The target is a phage head-tail adaptor from Clostridium, possibly a single domain of it.

Target sequence: MFYDTEIEVYDNPTYTIYNYSFYGDFQEYDKVLKIEEFVFNIDHRVFCDYTTLITDKSYFKINGEIYKCIKPKIFDNYMEIMLYKCQGGGN

Starting binder: QLYNNASPKFVSEMATEFLRMLKERAKEYGSVTVQEAAKEFQKIARLSDESMQAVLDEAIRRIVNR

Modelled complex:
């Protein structure tokens, strides 16, 4: 793991209000996540230090693209954030 | 014409409709791919990308927090 990617966090559904940023290991990652009957296609993930600042309102801007997390995994001293690219690039 | 509304009330109402569509498809086919259904719902409801993303986010929150 190499935390070399700046990840900007926005707190609104229009991703226009910047909140904070952190560094993480941003990777392409193909995974099918199934929660009961609901299937989600994951296209990226981030490994980062454990934080409580990420919420269900958080949007992630990484290299000019907007992502949303579905289900973070928390380990002893780090976390894995499953990401999918948001629809469209506009507001 | 597209609807570009992210108010909490509008998003909540649309998420309820979208979840209904998801559950109906899952009942018929055994499961449903949420991102693919979201594209279909966006087209049917004529939602902007921003509005659809807000609706999708709310629906996912309800799914994950059930």
């Amino acid at each position: 793991m190499f935390y070399d990617t700046e990840i900007e966090v926005y707190d609104n559904p229009t991703y226009t209000i910047y909140n904070y940023s952190f560094y993480g290991d941003f990777q392409e990652y193909d995974k099918v996540l199934k929660i009961e009957e609901f299937v989600f296609n994951i296209d990226h993930r981030v490994f980062c230090d454990y934080t409580t600042l990420i919420t269900d309102k958080s949007y992630f801007k990484i290299n000019g693209e907007i992502y949303k997390c579905i289900k973070p995994k928390i380990f002893d001293n780090y976390m894995e954030i499953m990401l999918y690219k948001c629809q469209g690039g506009g507001n | 014409q597209l609807y570009n509304n992210a108010s909490p009330k509008f998003v909540s109402e649309m998420a309820t409709e979208f979840l209904r569509m998801l559950k109906e498809r899952a009942k018929e086919y055994g499961s449903v791919t949420v991102q693919e259904a979201a594209k279909e719902f966006q087209k049917i409801a004529r939602l902007s990308d921003e509005s659809m993303q807000a609706v999708l986010d709310e629906a996912i929150r309800r799914i994950v927090n059930r």

All structures and outcomes here are computed predictions, not laboratory measurements.

## Mutant 1

Problem: Binder Asp57 packs against target Lys68, while Gln42 grazes target Gln87 and Val64 grazes target Ile35 and Ile70. Would Q42E/D57N/V64I bind more weakly or strongly than the reference, currently the starting design?

Solution: More weakly, the prediction suggests. Asn57 meets target Pro13, Tyr59 and Cys86, and Ile64 packs on target Ile70, but the binder shifts and its Gln53 loses a hydrogen bond to target Tyr84. Removing a negative charge beside the lysine may contribute.

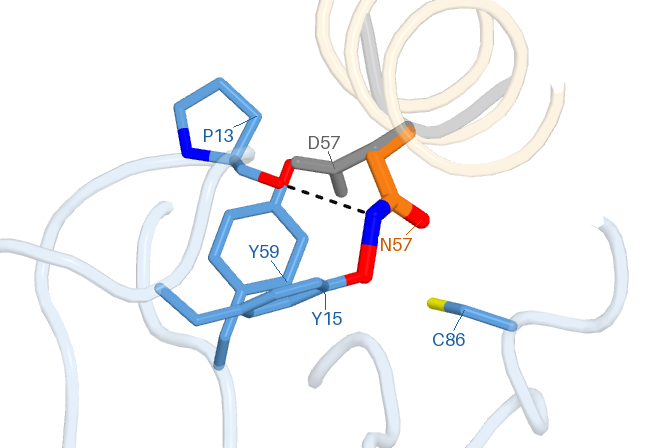
D57N near target Pro13, Tyr59 and Cys86, with the old side chain gray, the new one orange and target residues blue. These views use one predicted model apiece and draw its polar contacts as dashes; the text goes by what most predictions agree on, which may be fewer bonds.

## Mutant 2

Problem: In a binder loop, Val32 touches target Phe38 and makes backbone hydrogen bonds with target Glu37 and Val39, while Thr33 brushes target Val39 and Asn41. Is V32A/T33I likely to strengthen binding?

Solution: No, it is predicted to weaken it. The backbone bonds survive and Ile33 packs on target Val39, but binder positions 32 and 34 both lose target Phe38, perhaps leaving that ring less covered.

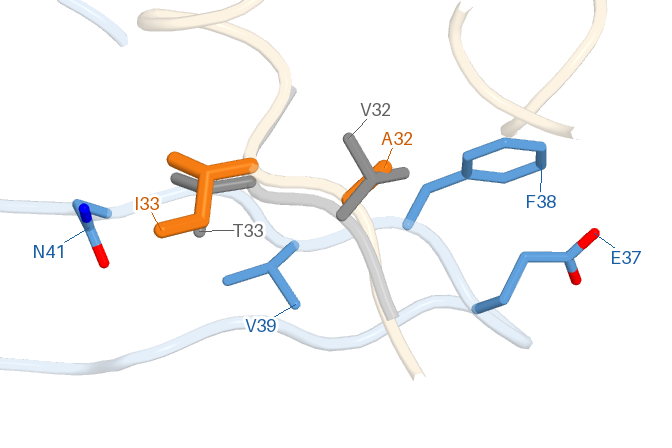
V32A and T33I beside target Glu37, Phe38, Val39 and Asn41.

## Mutant 3

Problem: On binder helix 3, Ile60 contacts target Phe40, Ile70 and Tyr84, and Ile63 contacts target Ile35, Phe38 and Phe40. Does I60A/I63M weaken binding?

Solution: Yes, in the model it does. Ala60 retains only target Phe40, and Met63 loses target Ile35. Alanine is probably too short to fill this hydrophobic patch.

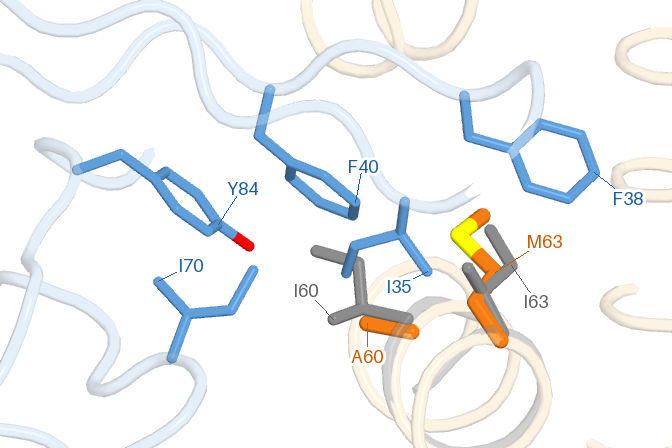
I60A and I63M among target Ile35, Phe38, Phe40, Ile70 and Tyr84.

## Mutant 4

Problem: Binder Val32 and Val34 hydrogen-bond to the target's backbone and touch its Phe38, with Val34 also reaching its Phe40. Binder Gln42 skims target Gln87. Can you tell whether V32A/V34I/Q42K damages the interface?

Solution: No, predicted binding benefits, and this becomes the reference. The backbone bonds persist, Ile34 holds both rings and Lys42 makes no lasting contact as the binder shifts. The larger isoleucine may compensate for the smaller alanine, though no mutation is isolated.

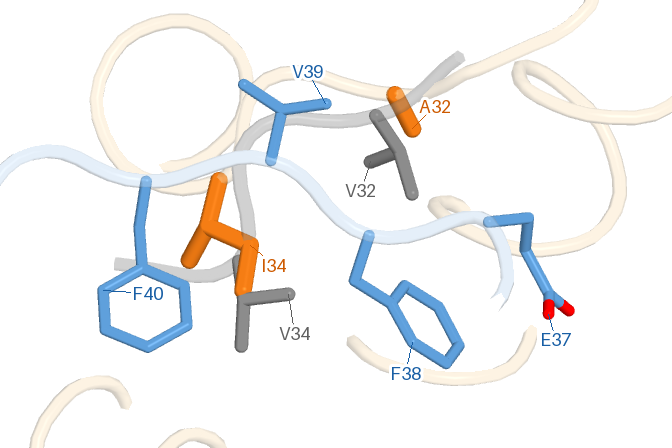
V32A and V34I along target Glu37, Phe38, Val39 and Phe40.

## Mutant 5

Problem: Binder Lys23 rests on target Phe38, Arg61 on target Pro13, and Asn65 on target Lys57 while hydrogen-bonding to target Lys68. Would K23N/R61A/N65H bind more weakly or strongly than the reference?

Solution: Probably neither; the predictions are roughly equal, so the reference stays. Asn23 and Ala61 hardly reach the target. His65 keeps the old contacts and adds a hydrogen bond to target Asp56's backbone, possibly offsetting those losses.

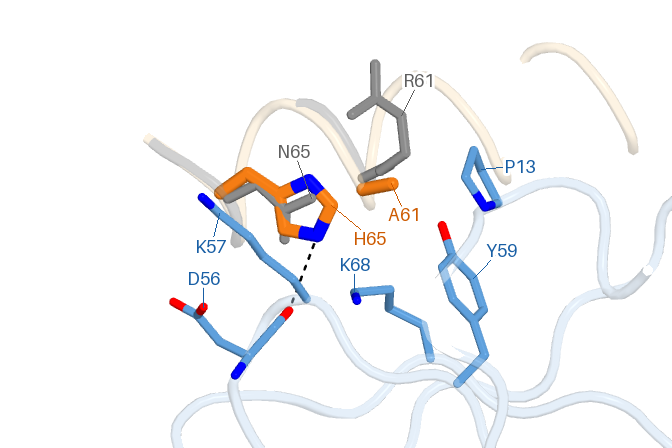
R61A and N65H near target Pro13, Asp56, Lys57 and Lys68.

## Mutant 6

Problem: Binder Ser31 lightly touches target Lys34, Glu37 and Val39, and Ile63 packs against target Ile35 and Phe38. Is S31L/I63V likely to strengthen binding?

Solution: No, predicted binding is far weaker. No reliable complex emerges, so explanations are tentative: valine may underfill the hydrophobic contact, or leucine may disturb the loop.

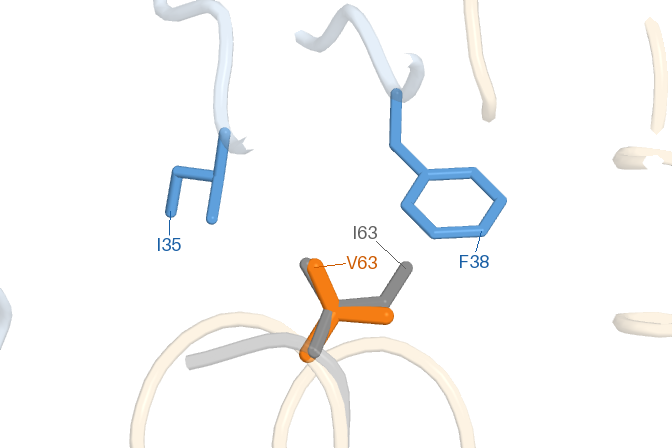
I63V beside target Ile35 and Phe38, overlaid on the reference pose.

## Mutant 7

Problem: Binder Gln35 touches target Phe40 and hydrogen-bonds to target Asn41's backbone, while Leu56 grazes target Tyr84 and Gln87. Does Q35M/L56F weaken binding?

Solution: Yes, severely in the model, which cannot place the binder with confidence. Methionine lacks glutamine's hydrogen-bonding amide, and phenylalanine may crowd the interface.

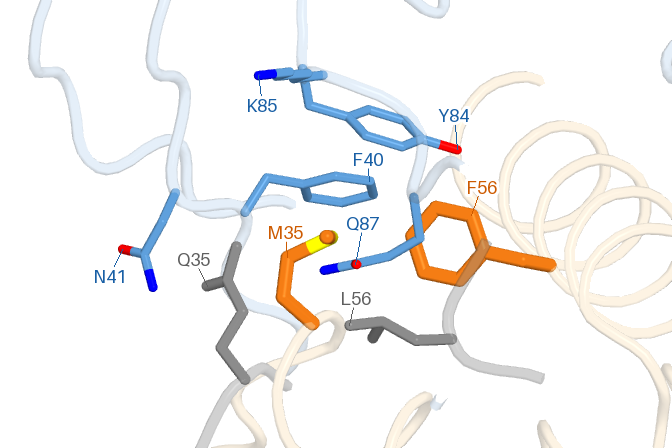
Q35M and L56F near target Phe40, Asn41, Tyr84 and Gln87.

## Mutant 8

Problem: Binder Leu22 contacts target Phe38, Ala32 pairs with the backbone of target Glu37 and Val39, and Leu56 brushes target Tyr84 and Gln87. Can you tell whether L22R/A32E/L56V damages the interface?

Solution: Yes, predicted binding suffers greatly, and the pose is uncertain. Arg22 may bring charge into a hydrophobic contact, and Glu32 could repel target Glu37.

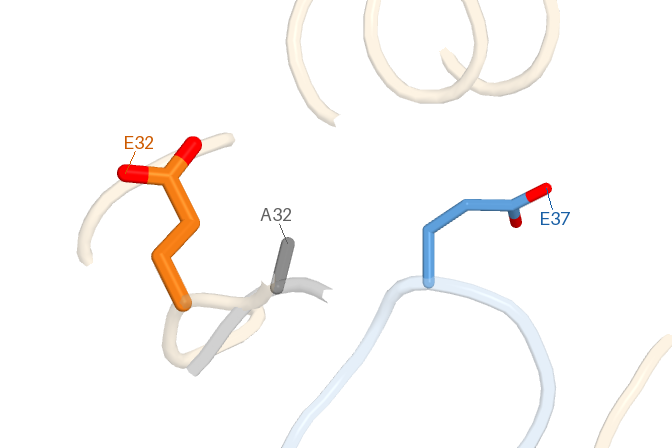
A32E beside target Glu37.

## Mutant 9

Problem: Binder Ala26 lies against target Glu37, Arg61 against target Pro13, and Ile63 against target Ile35 and Phe38. Would A26G/R61I/I63Y bind more weakly or strongly than the reference?

Solution: Much more weakly, the model predicts. Ile61 finds target Tyr59 and Lys68, but Tyr63 loses target Phe38, and the shifted binder loses Ala32's backbone bond to target Glu37. Tyrosine may be too bulky, and glycine may loosen helix 1.

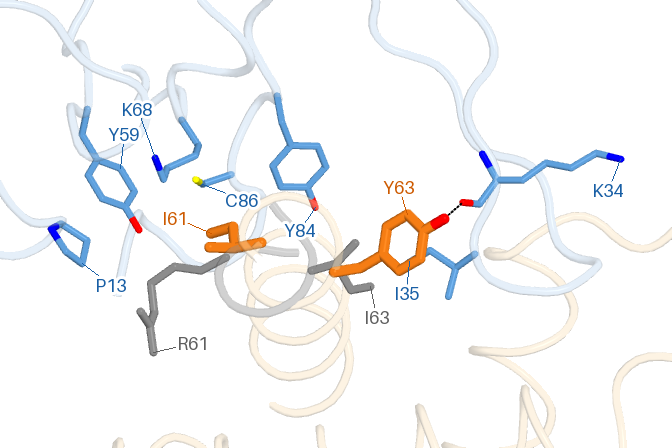
R61I and I63Y near target Ile35, Tyr59 and Lys68.

## Mutant 10

Problem: Binder Ile34 packs on target Phe38 and Phe40, and Gln53 on target Gln87. Is I34L/Q53E likely to strengthen binding?

Solution: No, predicted binding falls sharply. Leu34 keeps both rings and Glu53 hydrogen-bonds to target Gln87's backbone. However, the pose shifts, and binder Asp57 trades hydrogen bonds with target Tyr84 and Gln87 for a salt bridge with target Lys68. Repulsion between Glu53 and Asp57, a helical turn apart, may contribute.

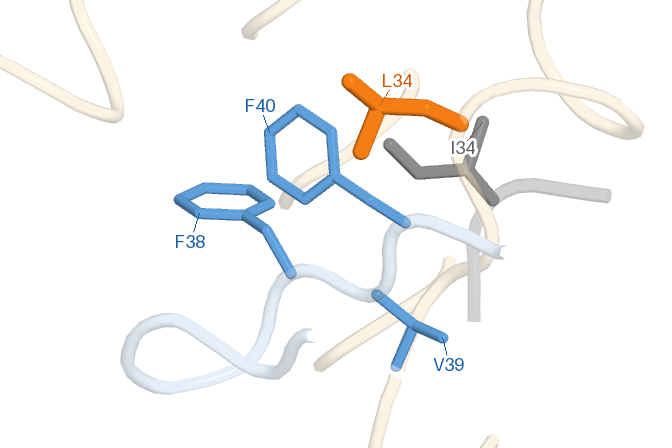
I34L against target Phe38, Val39 and Phe40.

## Mutant 11

Problem: Binder Ala26 touches target Glu37, Gln35 meets target Phe40 and Asn41, and Arg61 touches target Pro13. Does A26P/Q35D/R61L weaken binding?

Solution: Yes, predicted binding drops steeply, with no dependable pose. Proline may break helix 1, and aspartate's charge may suit the aromatic surface poorly.

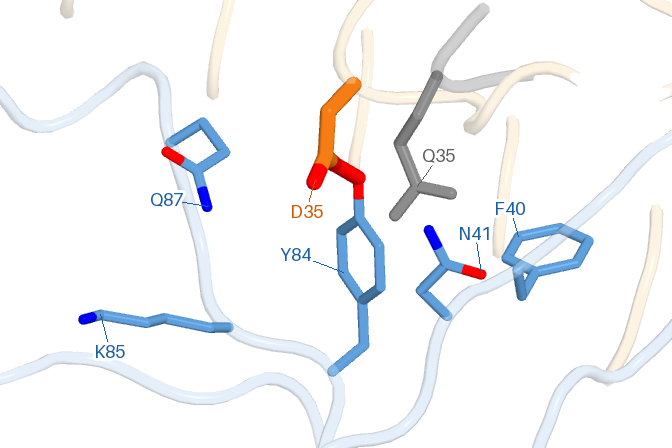
Q35D near target Phe40, Asn41 and Tyr84.

## Mutant 12

Problem: Binder Ile34 spans target Phe38 and Phe40, while Arg61 contacts target Pro13. Can you tell whether I34Y/R61H damages the interface?

Solution: Yes, predicted binding suffers badly. His61 hydrogen-bonds to target Asp56, but Tyr34 loses target Phe38 and binder Asp57 loses its hydrogen bonds to target Tyr84 and Gln87. The large ring may force the accompanying shift in pose.

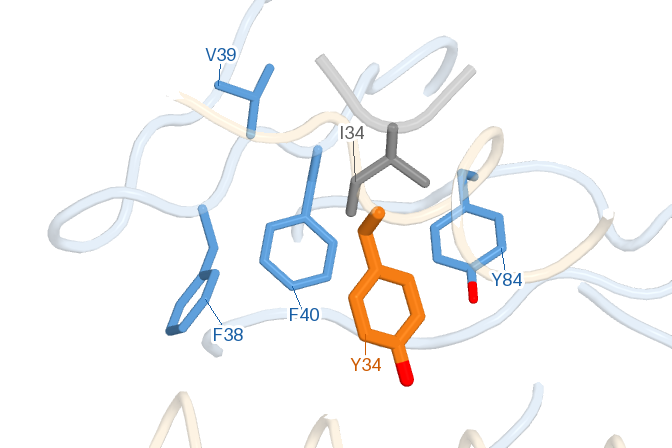
I34Y among target Phe38, Phe40 and Tyr84.

## Mutant 13

Problem: Binder Ile34 contacts target Phe38 and Phe40, Gln53 target Gln87, and Arg61 target Pro13. Would I34M/Q53A/R61Q bind more weakly or strongly than the reference?

Solution: Far more weakly, by prediction, and the binder's placement is unresolved. Flexible methionine may fit the rings less snugly than isoleucine, though the other mutations could also be responsible.

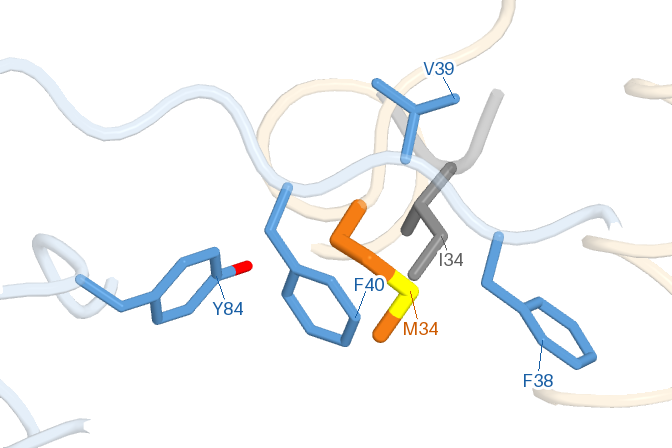
I34M near target Phe38, Val39 and Phe40.

## Mutant 14

Problem: Binder Lys23 touches target Phe38, Gln35 meets target Phe40 and Asn41, and Arg61 touches target Pro13. Is K23L/Q35I/R61Y likely to strengthen binding?

Solution: No, it is predicted to weaken it greatly. Without a trustworthy pose, contacts offer no explanation, but these sites may prefer polar side chains to extra hydrophobic surface.

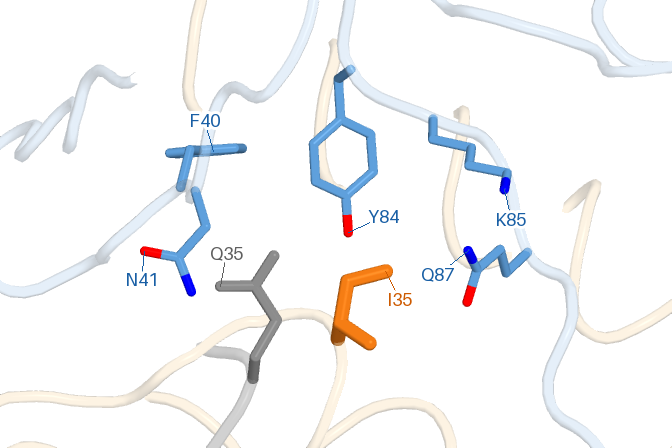
Q35I near target Phe40, Asn41 and Tyr84.

## Mutant 15

Problem: Binder Leu22 and Ala26 pack on target Phe38 and Glu37 respectively, and Arg66 forms a salt bridge with target Glu36. Does L22F/A26K/R66Q weaken binding?

Solution: Yes, drastically in the model, which finds no convincing arrangement. Larger side chains may crowd helix 1 against the target, and neutral glutamine cannot form the salt bridge.

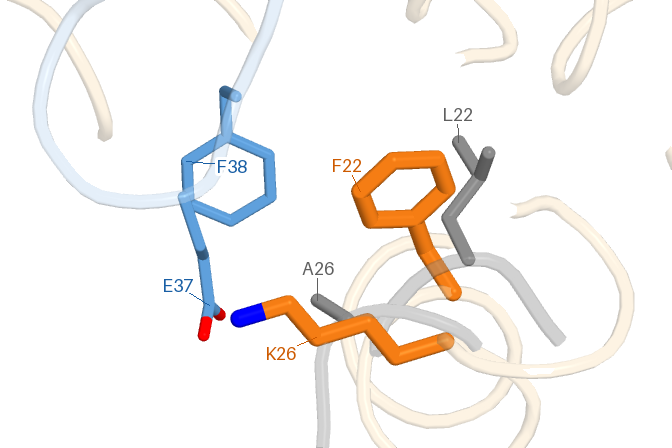
L22F and A26K beside target Glu37 and Phe38.

## Mutant 16

Problem: Binder Gln35 touches target Phe40 and hydrogen-bonds to target Asn41, while Ala59 has no stable target contact. Can you tell whether Q35N/A59V damages the interface?

Solution: No, predicted binding improves, making this the reference. Neither new residue contacts the target steadily, but binder Leu19 now packs on target Phe38. The benefit may be indirect, through the binder's own packing; the contacts do not settle it.

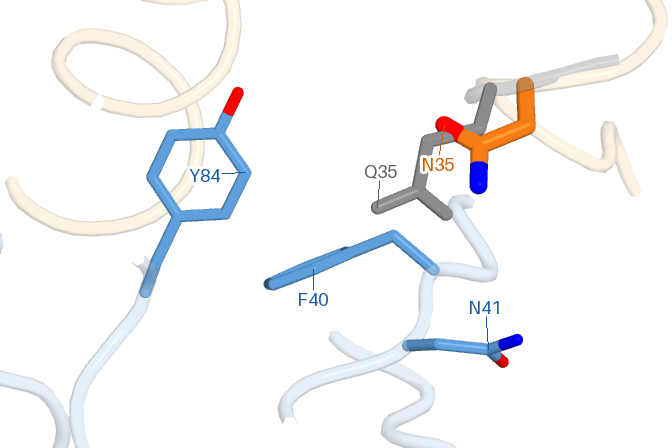
Q35N near target Phe40, Asn41 and Tyr84.

## Mutant 17

Problem: Binder Leu19 contacts target Phe38, Ala32 bonds to the backbone of target Glu37 and Val39, and Ile60 contacts target Phe40 and Tyr84. Would L19R/A32P/I60R bind more weakly or strongly than the reference?

Solution: Far more weakly, the model suggests, with no credible pose. Proline lacks the backbone NH for hydrogen bonding, and both arginines probably put charge into hydrophobic contacts.

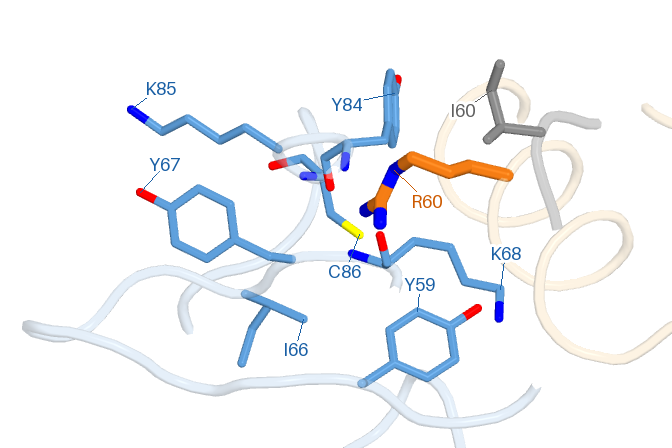
I60R near target Tyr59, Lys68 and Tyr84, overlaid on the reference pose.

## What the target wants

Mutant 16 is the best design, carrying V32A, V34I, Q35N, Q42K and A59V. It is predicted to bind far better than the start, with a confidently modelled interface.

Final binder: QLYNNASPKFVSEMATEFLRMLKERAKEYGSATINEAAKEFKKIARLSDESMQAVLDEVIRRIVNR

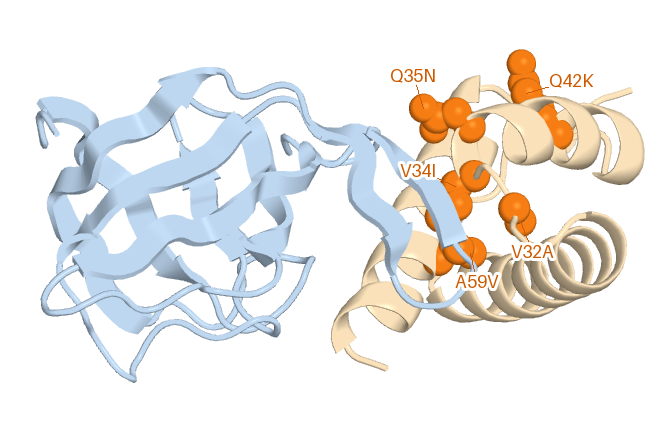
The final complex, with the target pale blue, the binder pale orange and changed side chains as orange spheres.

The predictions favor backbone pairing of binder positions 32 and 34 with target Glu37 and Val39, supported by aliphatic packing. Binder Leu19, Leu22, Ile34 and Ile63 surround target Phe38, Ile34 and Ile60 cover target Phe40, and Val64 meets target Ile70. Polar side chains complete the interface: binder Asp57 hydrogen-bonds to target Tyr84 and the backbone of target Gln87 and Gly88, while asparagine or histidine at 65 bonds to target Lys68.

The predictions also favor small residues at binder positions 26 and 32, a neutral amide at 35, and isoleucine at 34, 60 and 63. They argue against charge in the hydrophobic patch, aromatic bulk at 22, 34 or 63, and proline at 26 or 32. Because every mutant combines mutations, these individual preferences remain inferences.